Side chain changes in a minibinder against a Bacillota HD domain protein

An arginine sits in a loop of the target, an HD domain-containing protein from Bacillota, with an asparagine before it and a proline and a phenylalanine after it. A helical minibinder of 64 residues is modelled against this loop and its surroundings. All structures and binding effects here, however reasonable they look, are computed rather than measured.

Target sequence: MDQLKNTNTLFHTNDYQNYLKKIETCEVNRPFCRHDIDHFLSVARIASIKTMEAGLNFSRDLIYTTALLHDIGRFVQYQDKTPHEIASHQLAIPLLKTLDYTDDQNNLILEAILNHRNPKAKGFSQIVYQSDKLSRACFCCPVETECDWSREKKNLTIVY

Starting binder sequence: SFEELVAESRRNIAERYRRNPSKRGLSERLLARFAEKVRRMTPEEQRRQFAALEATLDEHFPPD

Backbone model:
């Protein structure tokens, strides 16, 4: 199925799989929400819904590729404290070279990764930022009461 | 050493929540559960795990 051709190419790339495993290893004892493929797909699915709601034309492949890449630098943060959005941006550049996106599409992806923690982000980056924040199911998290996020930051009801 | 990693994490929790004893208590119980899970890992794995715990505390328990 070609709708997610670049996303599937990325997912099966040896380097991408290695980065996923590094995050998993670092987070094996993490007491709170983890950064794994389920999280990335949740972000992708919410971002796709938000894109349709806004009447925007970002392709599903572009959205999913961005979601799969946005946190891939987490293991670098655990190693040397580089902010993970910066590390993810750096790791994404060579991974994107193996995919079939235009330069403008690559720039959209890279901007969204770099700004996925920026509440002032606009356009595609804003959709990714918002979808990342909405991706956590705090309403069914077994450790919700131990998490010190504010009630405004937590997702205590089902919205997407 | 393992004991040094635990002691450093405990000191960081005490400083982070100097003005919030409830959050300090929650964080200390979390540290105790975490330490038990990583006690038998190699020293290099332990260092990696405690670095990840510190990042987790920054995300979920912002300083006062």
């Amino acid at each position: 199925m070609d709708q997610l051709k670049n996303t599937n190419t990325l997912f099966h790339t040896n380097d991408y799989q290695n980065y996923l495993k590094k995050i998993e290893t670092c987070e094996v004892n993490r007491p709170f929400c983890r950064h794994d493929i389920d999280h990335f797909l949740s972000v992708a699915r919410i971002a796709s819904i938000k894109t349709m709601e806004a009447g925007l034309n970002f392709s599903r492949d572009l959205i999913y590729t961005t979601a799969l890449l946005h946190d891939i630098g987490r293991f670098v943060q655990y190693q040397d404290k580089t902010p993970h959005e910066i590390a993810s941006h750096q790791l994404a550049i060579p991974l994107l070279k193996t995919l079939d996106y235009t330069d403008d599409q690559n720039n959209l992806i890279l901007e969204a990764i770099l700004n996925h923690r920026n509440p002032k982000a606009k356009g595609f980056s804003q959709i990714v930022y918002q979808s990342d924040k909405l991706s956590r199911a705090c309403f069914c998290c077994p450790v919700e009461t131990e998490c010190d996020w504010s009630r405004e930051k937590k997702n205590l009801t089902i919205v997407y | 050493s393992f004991e040094e990693l635990v002691a450093e994490s405990r000191r960081n929790i005490a400083e982070r929540y100097r003005r919030n004893p409830s959050k300090r208590g929650l964080s200390e119980r979390l540290l105790a559960r975490f330490a038990e899970k990583v006690r038998r890992m190699t020293p290099e794995e332990q260092r990696r795990q405690f670095a990840a715990l510190e990042a987790t505390l920054d995300e979920h328990f912002p300083p006062d």

Each design is made from the reference, the best binder so far, and compared with it. The starting binder is the first reference.

1. Q: What does L30→Y/Q49→R do? A: Predicted affinity decreases. In the reference, L30 on binder helix 2 rests against target P31 and F32, while Q49 on helix 3 hydrogen bonds to target N29 and the backbone of T25. The variant cannot be placed reliably, so contacts do not show which change is responsible.

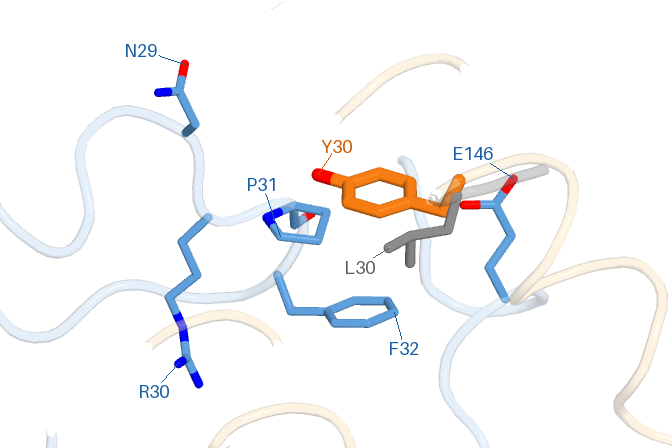
L30→Y is overlaid on the earlier pose, with the old side chain gray, the new one orange, and target N29, R30, P31, F32 and E146 blue. Each close-up shows one of several predicted models, with close polar atoms joined by dashes; the text counts only contacts that most of the models share.

2. Q: What about Q49→L alone? A: The design is predicted to bind worse. Its pose is uncertain, but a leucine side chain cannot form glutamine's hydrogen bonds to target T25 and N29, which may account for the loss.

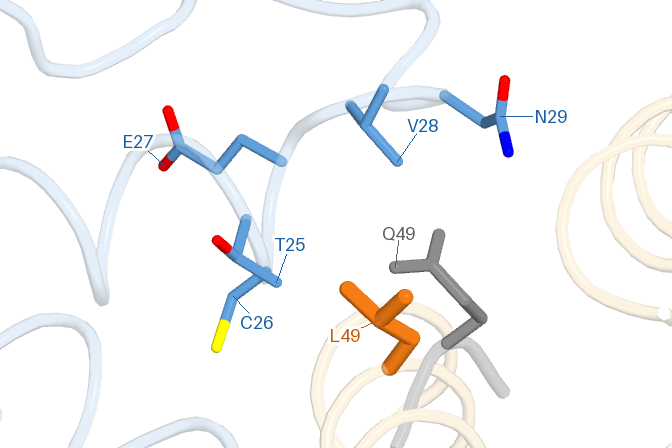
Q49→L is shown with target T25 through N29.

3. Q: How does T56→Q fare on helix 3? A: The modelled interaction gets weaker. Threonine hydrogen bonds to target R30 and nestles against R30, P31 and F32. No dependable pose emerges with glutamine, which is also polar but perhaps too long for this spot.

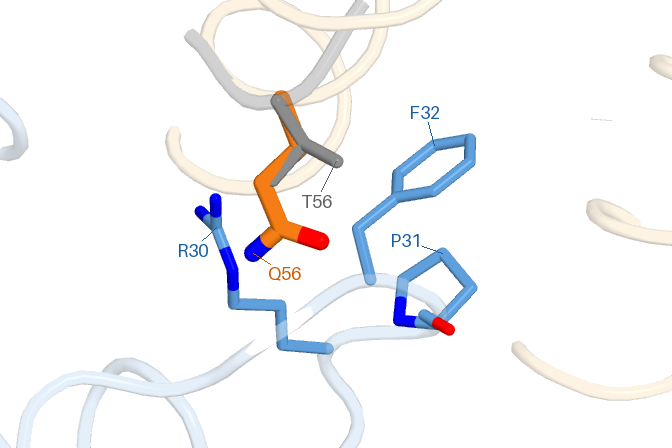
T56→Q is shown with target R30, P31 and F32.

4. Q: What follows from L26→V/L30→I on helix 2? A: Predicted affinity increases, and this design becomes the reference. Binder L26 has no lasting contact, whereas valine lies against target E146. Isoleucine keeps leucine's contacts with target P31 and F32. Side chains that branch near the backbone may fit better here, though this design cannot divide the credit.

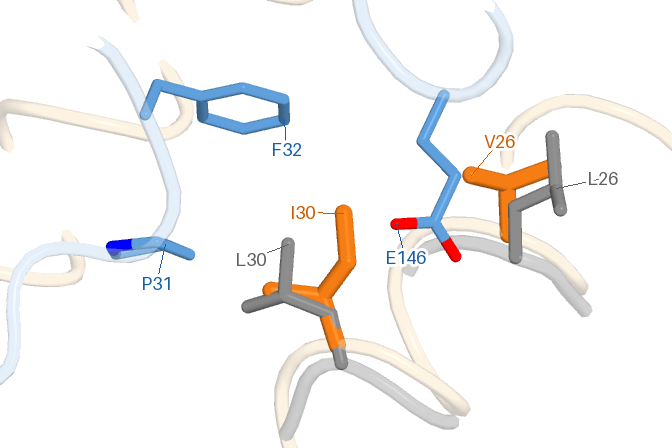
L26→V/L30→I is shown with target P31, F32 and E146.

5. Q: What is the effect of V38→S on helix 2? A: The predicted effect is negative. Valine packs against target N29, which serine only grazes. Binder I30 and L53 also lose contact with target P31, and binder T56 stops packing against target R30. The valine probably helps seat both helices on the loop.

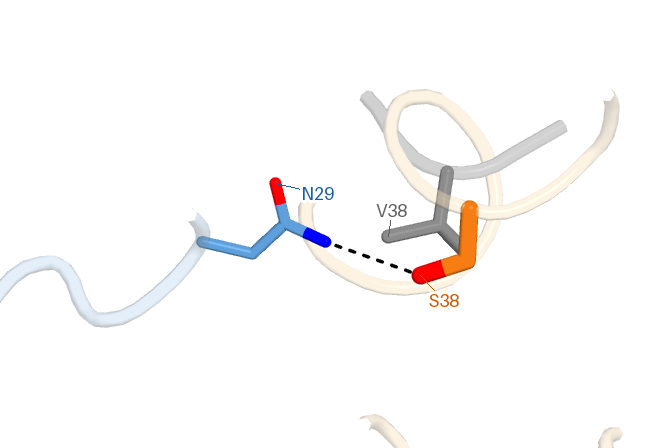
V38→S is shown beside target N29.

6. Q: And E59→S on helix 3? A: This change is predicted to weaken binding. Glutamate forms salt bridges with target R30 and R74, and its backbone hydrogen bonds to target W149. The short, neutral serine merely brushes target Q77. Binder T56 and H60 lose their hydrogen bonds to target R30 too, suggesting that the carboxylate holds this arginine in position for its other partners.

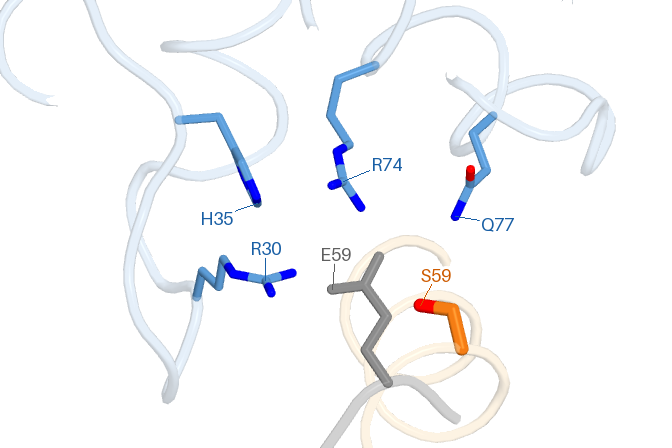
E59→S is shown with target R30, H35, R74 and Q77.

7. Q: What happens with T56→W? A: Predicted affinity decreases sharply. There is no trustworthy pose to inspect, but a bulky indole probably cannot fit where threonine tucks against target R30, P31 and F32. Like the glutamine result, this suggests limited room.

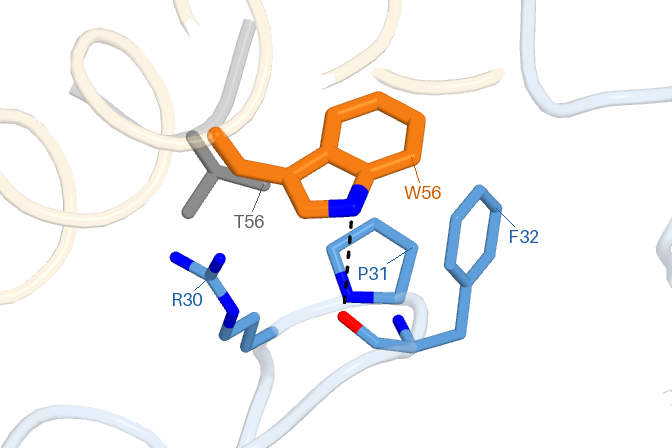
T56→W is shown with target R30, P31 and F32.

8. Q: How does A55→V on helix 3 compare? A: The design is predicted to bind far better and becomes the reference. Alanine touches target Y78, while valine reaches both Q77 and Y78. Its extra methyl groups plausibly fill space against this target helix and bury more nonpolar surface.

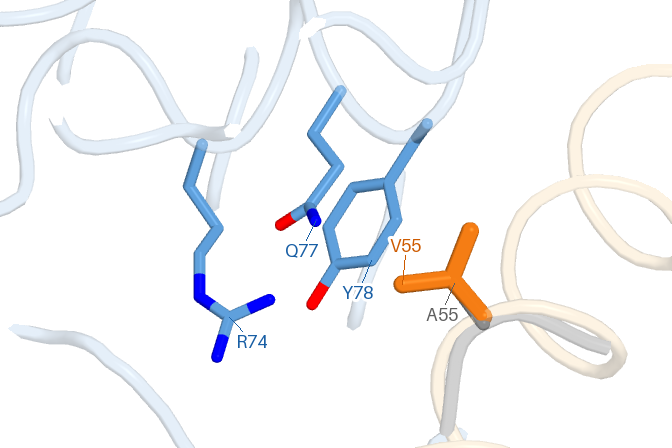
A55→V is shown with target R74, Q77 and Y78.

9. Q: What does K37→N/F61→R do? A: The modelled interaction gets weaker. On helix 2, lysine lies against target N29, which asparagine scarcely reaches. In the binder's tail, phenylalanine contacts target F32 and D148, while arginine finds no stable partner. Binder K23 also loses its salt bridge to target D148, and new hydrogen bonds from binder Y17 and H60 apparently do not compensate. Either change could be at fault.

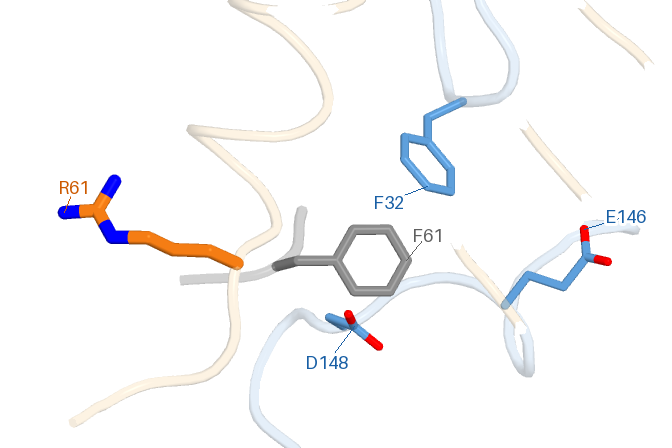
F61→R is shown with target F32, E146 and D148.

10. Q: What about H60→D on helix 3? A: The predicted effect is strongly negative. Histidine hydrogen bonds to target R30, packs against F32, C147 and W149, and shares a backbone hydrogen bond with D148. The variant has no reliable pose. Aspartate lacks a ring to lay against the aromatic residues, and its charge may be unwelcome near target E146 and D148.

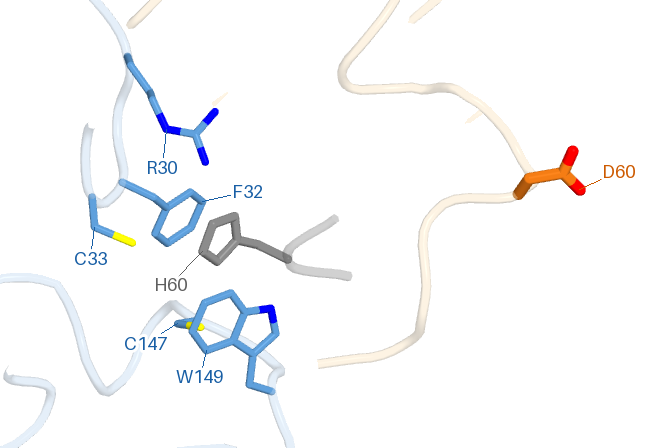
H60→D is overlaid on the earlier pose, with target R30, F32, C33, C147 and W149.

11. Q: How does A51→L on helix 3 fare? A: Predicted affinity is essentially unchanged, and the reference stays. Alanine only skims target Y78, and leucine only skims Y78 and Q79. This position seems too peripheral for the added bulk to matter.

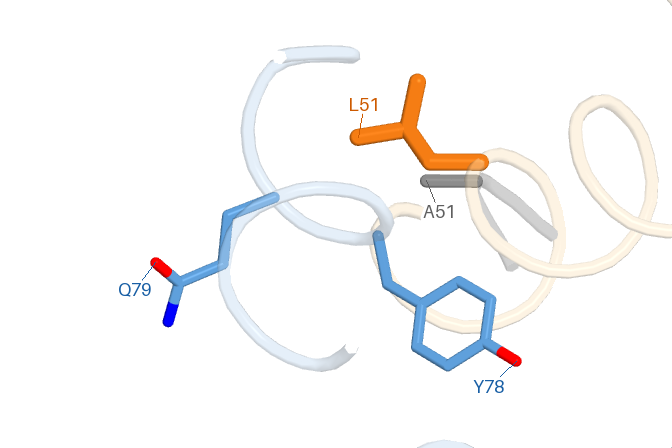
A51→L is shown with target Y78 and Q79.

12. Q: What follows from E59→Y? A: The design is predicted to bind worse. Tyrosine keeps the backbone hydrogen bond to target W149 and adds packing there, but gives up the salt bridges to target R30 and R74. As with serine, the missing negative charge is the likely cost.

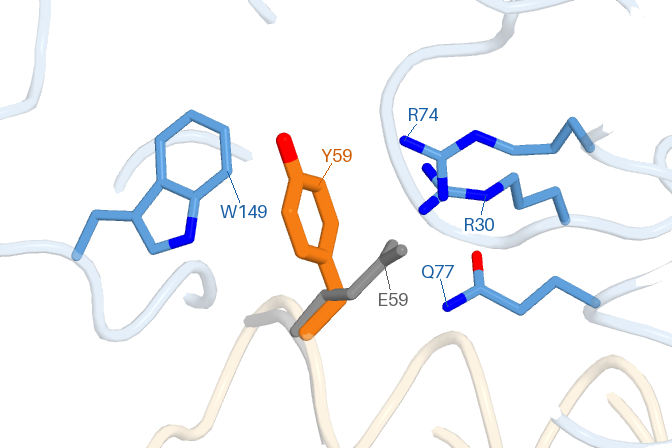
E59→Y is shown with target R30, R74, Q77 and W149.

13. Q: And I30→L/H60→M together? A: The modelled interaction gets much weaker. Isoleucine in this reference contacts target P31, F32 and E146, whereas leucine only grazes E146. Methionine retains contact with target F32 and the backbone bond to D148, but loses histidine's hydrogen bond to R30 and its packing against C147 and W149. Both sites lose contacts, so their shares cannot be separated.

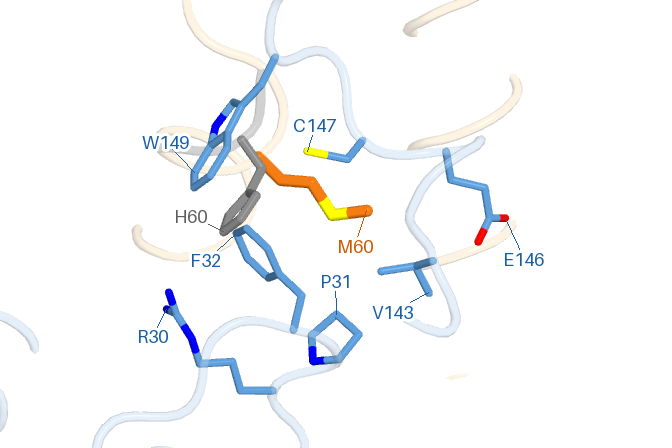
H60→M is shown with target residues including R30, F32, C147 and W149.

14. Q: What is the effect of F34→Y on helix 2? A: The change is predicted to strengthen binding and joins the reference. Phenylalanine rests on target N29, and tyrosine extends that contact to P31. Fuller coverage of the loop may explain the gain, which comes even though binder K23 loses its packing and salt bridge with target D148.

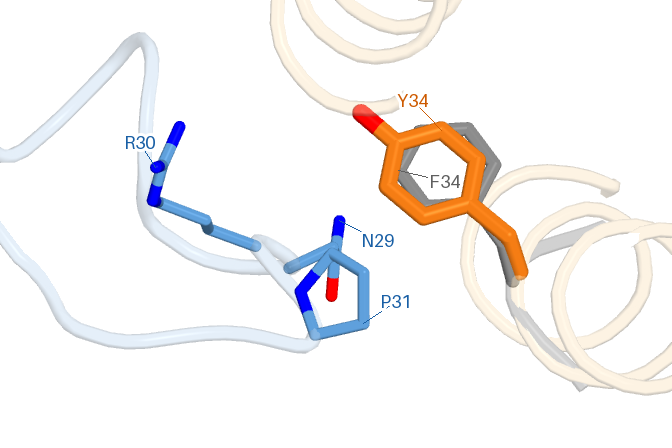
F34→Y is shown with target N29, R30 and P31.

15. Q: What happens with I30→V? A: Predicted affinity decreases. Valine, one carbon smaller, still meets target P31 but no longer F32 or E146. Backbone hydrogen bonds from binder E59 and H60 to target W149 and D148 also disappear, although binder R29 gains a salt bridge to target E146. Branching near the backbone is apparently insufficient without isoleucine's reach.

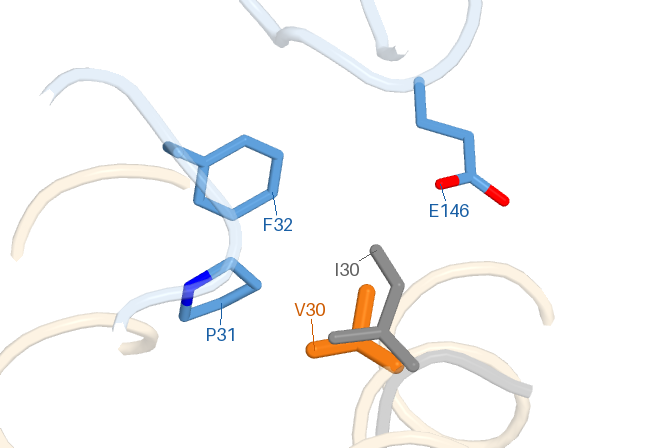
I30→V is shown with target P31, F32 and E146.

16. Q: How does Q49→V compare? A: The design is predicted to bind far worse. Valine touches target N29 but cannot reproduce the hydrogen bonds to N29 and the T25 backbone. Binder T56 also loses contact with target P31. Together with the leucine result, this suggests that glutamine's amide anchors this part of helix 3.

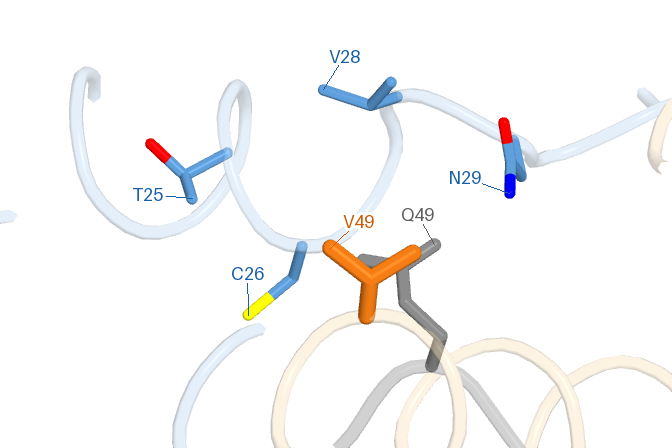
Q49→V is shown with target T25, C26, V28 and N29.

17. Q: What does Y34→P do? A: The predicted effect is large and negative. The ring's packing against target N29 and P31 dwindles to a faint touch on N29. The binder shifts, gaining contacts with target V28 while binder R33 loses its salt bridge to target E146. Proline has no backbone NH, so it probably distorts helix 2 as well.

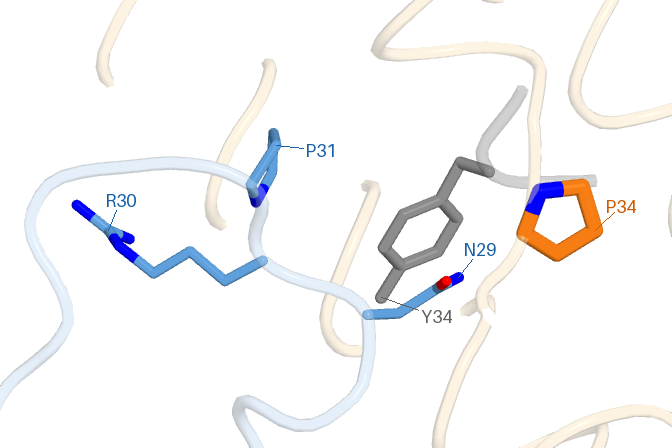
Y34→P is shown with target N29, R30 and P31.

18. Q: What about V26→H? A: Predicted affinity decreases greatly. Valine sits against target E146, while histidine makes only glancing contact with T145 and E146. Binder K23 regains its salt bridge to target D148 without rescuing the design. A compact side chain seems to fit here, since leucine also fails to make steady contact.

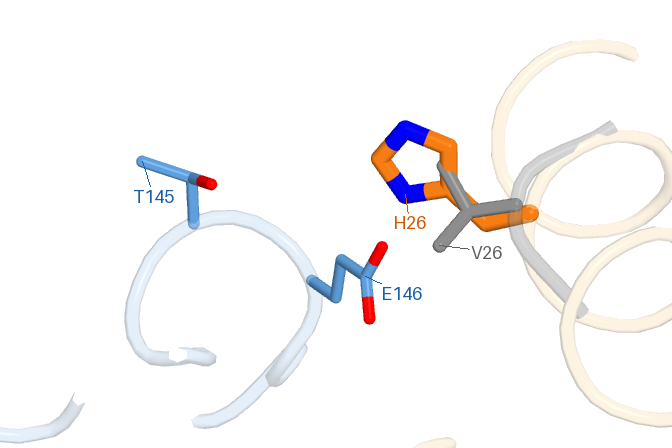
V26→H is shown with target T145 and E146.

19. Q: How does I30→L fare by itself? A: It is predicted to weaken binding considerably. Leucine keeps contact with target F32 but loses P31 and E146, and the returning salt bridge from binder K23 to target D148 does not offset this. The two side chains are isomers, so shape is the likely cause. This change alone could also explain much of the loss in design 13.

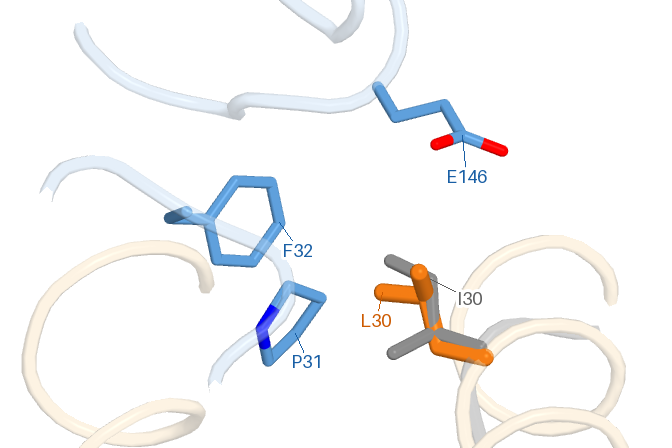
I30→L is shown with target P31, F32 and E146.

The best binder overall is design 14, which carries L26→V/L30→I/F34→Y/A55→V. Its interface is modelled with confidence, and it is predicted to bind far better than the start.

Final sequence: SFEELVAESRRNIAERYRRNPSKRGVSERILARYAEKVRRMTPEEQRRQFAALEVTLDEHFPPD

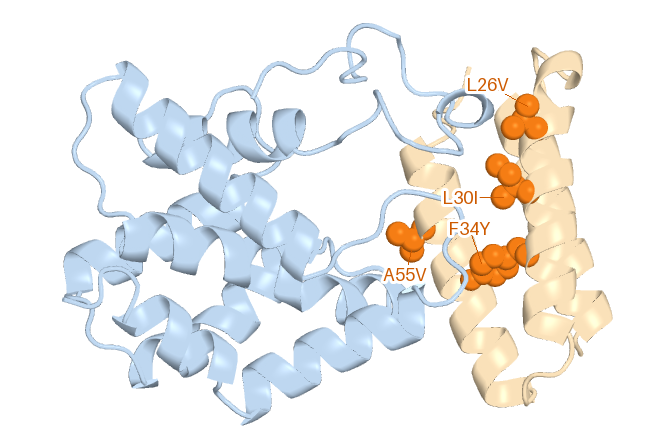
The final complex shows the target in pale blue and the binder in pale orange, with side chains that differ from the start as orange spheres.

What does this target want from a binder? The predictions favor two helices fitted closely around the target loop from N29 to F32. On binder helix 2, that means a compact valine at 26, isoleucine at 30 to span target P31, F32 and E146, and tyrosine at 34 and valine at 38 against target N29. On helix 3, they favor valine at 55 against target Q77, Y78 and K81, glutamine at 49 for hydrogen bonds, and a small threonine at 56, an acidic glutamate at 59 and a histidine ring at 60 around target R30.

The predictions disfavor larger side chains at binder positions 26 and 56, leucine or valine at 30, proline at 34, serine at 38, nonpolar replacements at 49, loss of charge at 59 and aspartate at 60. Added bulk is favored where it makes close contact, as at 55, and brings no predicted benefit at the rim, as at 51.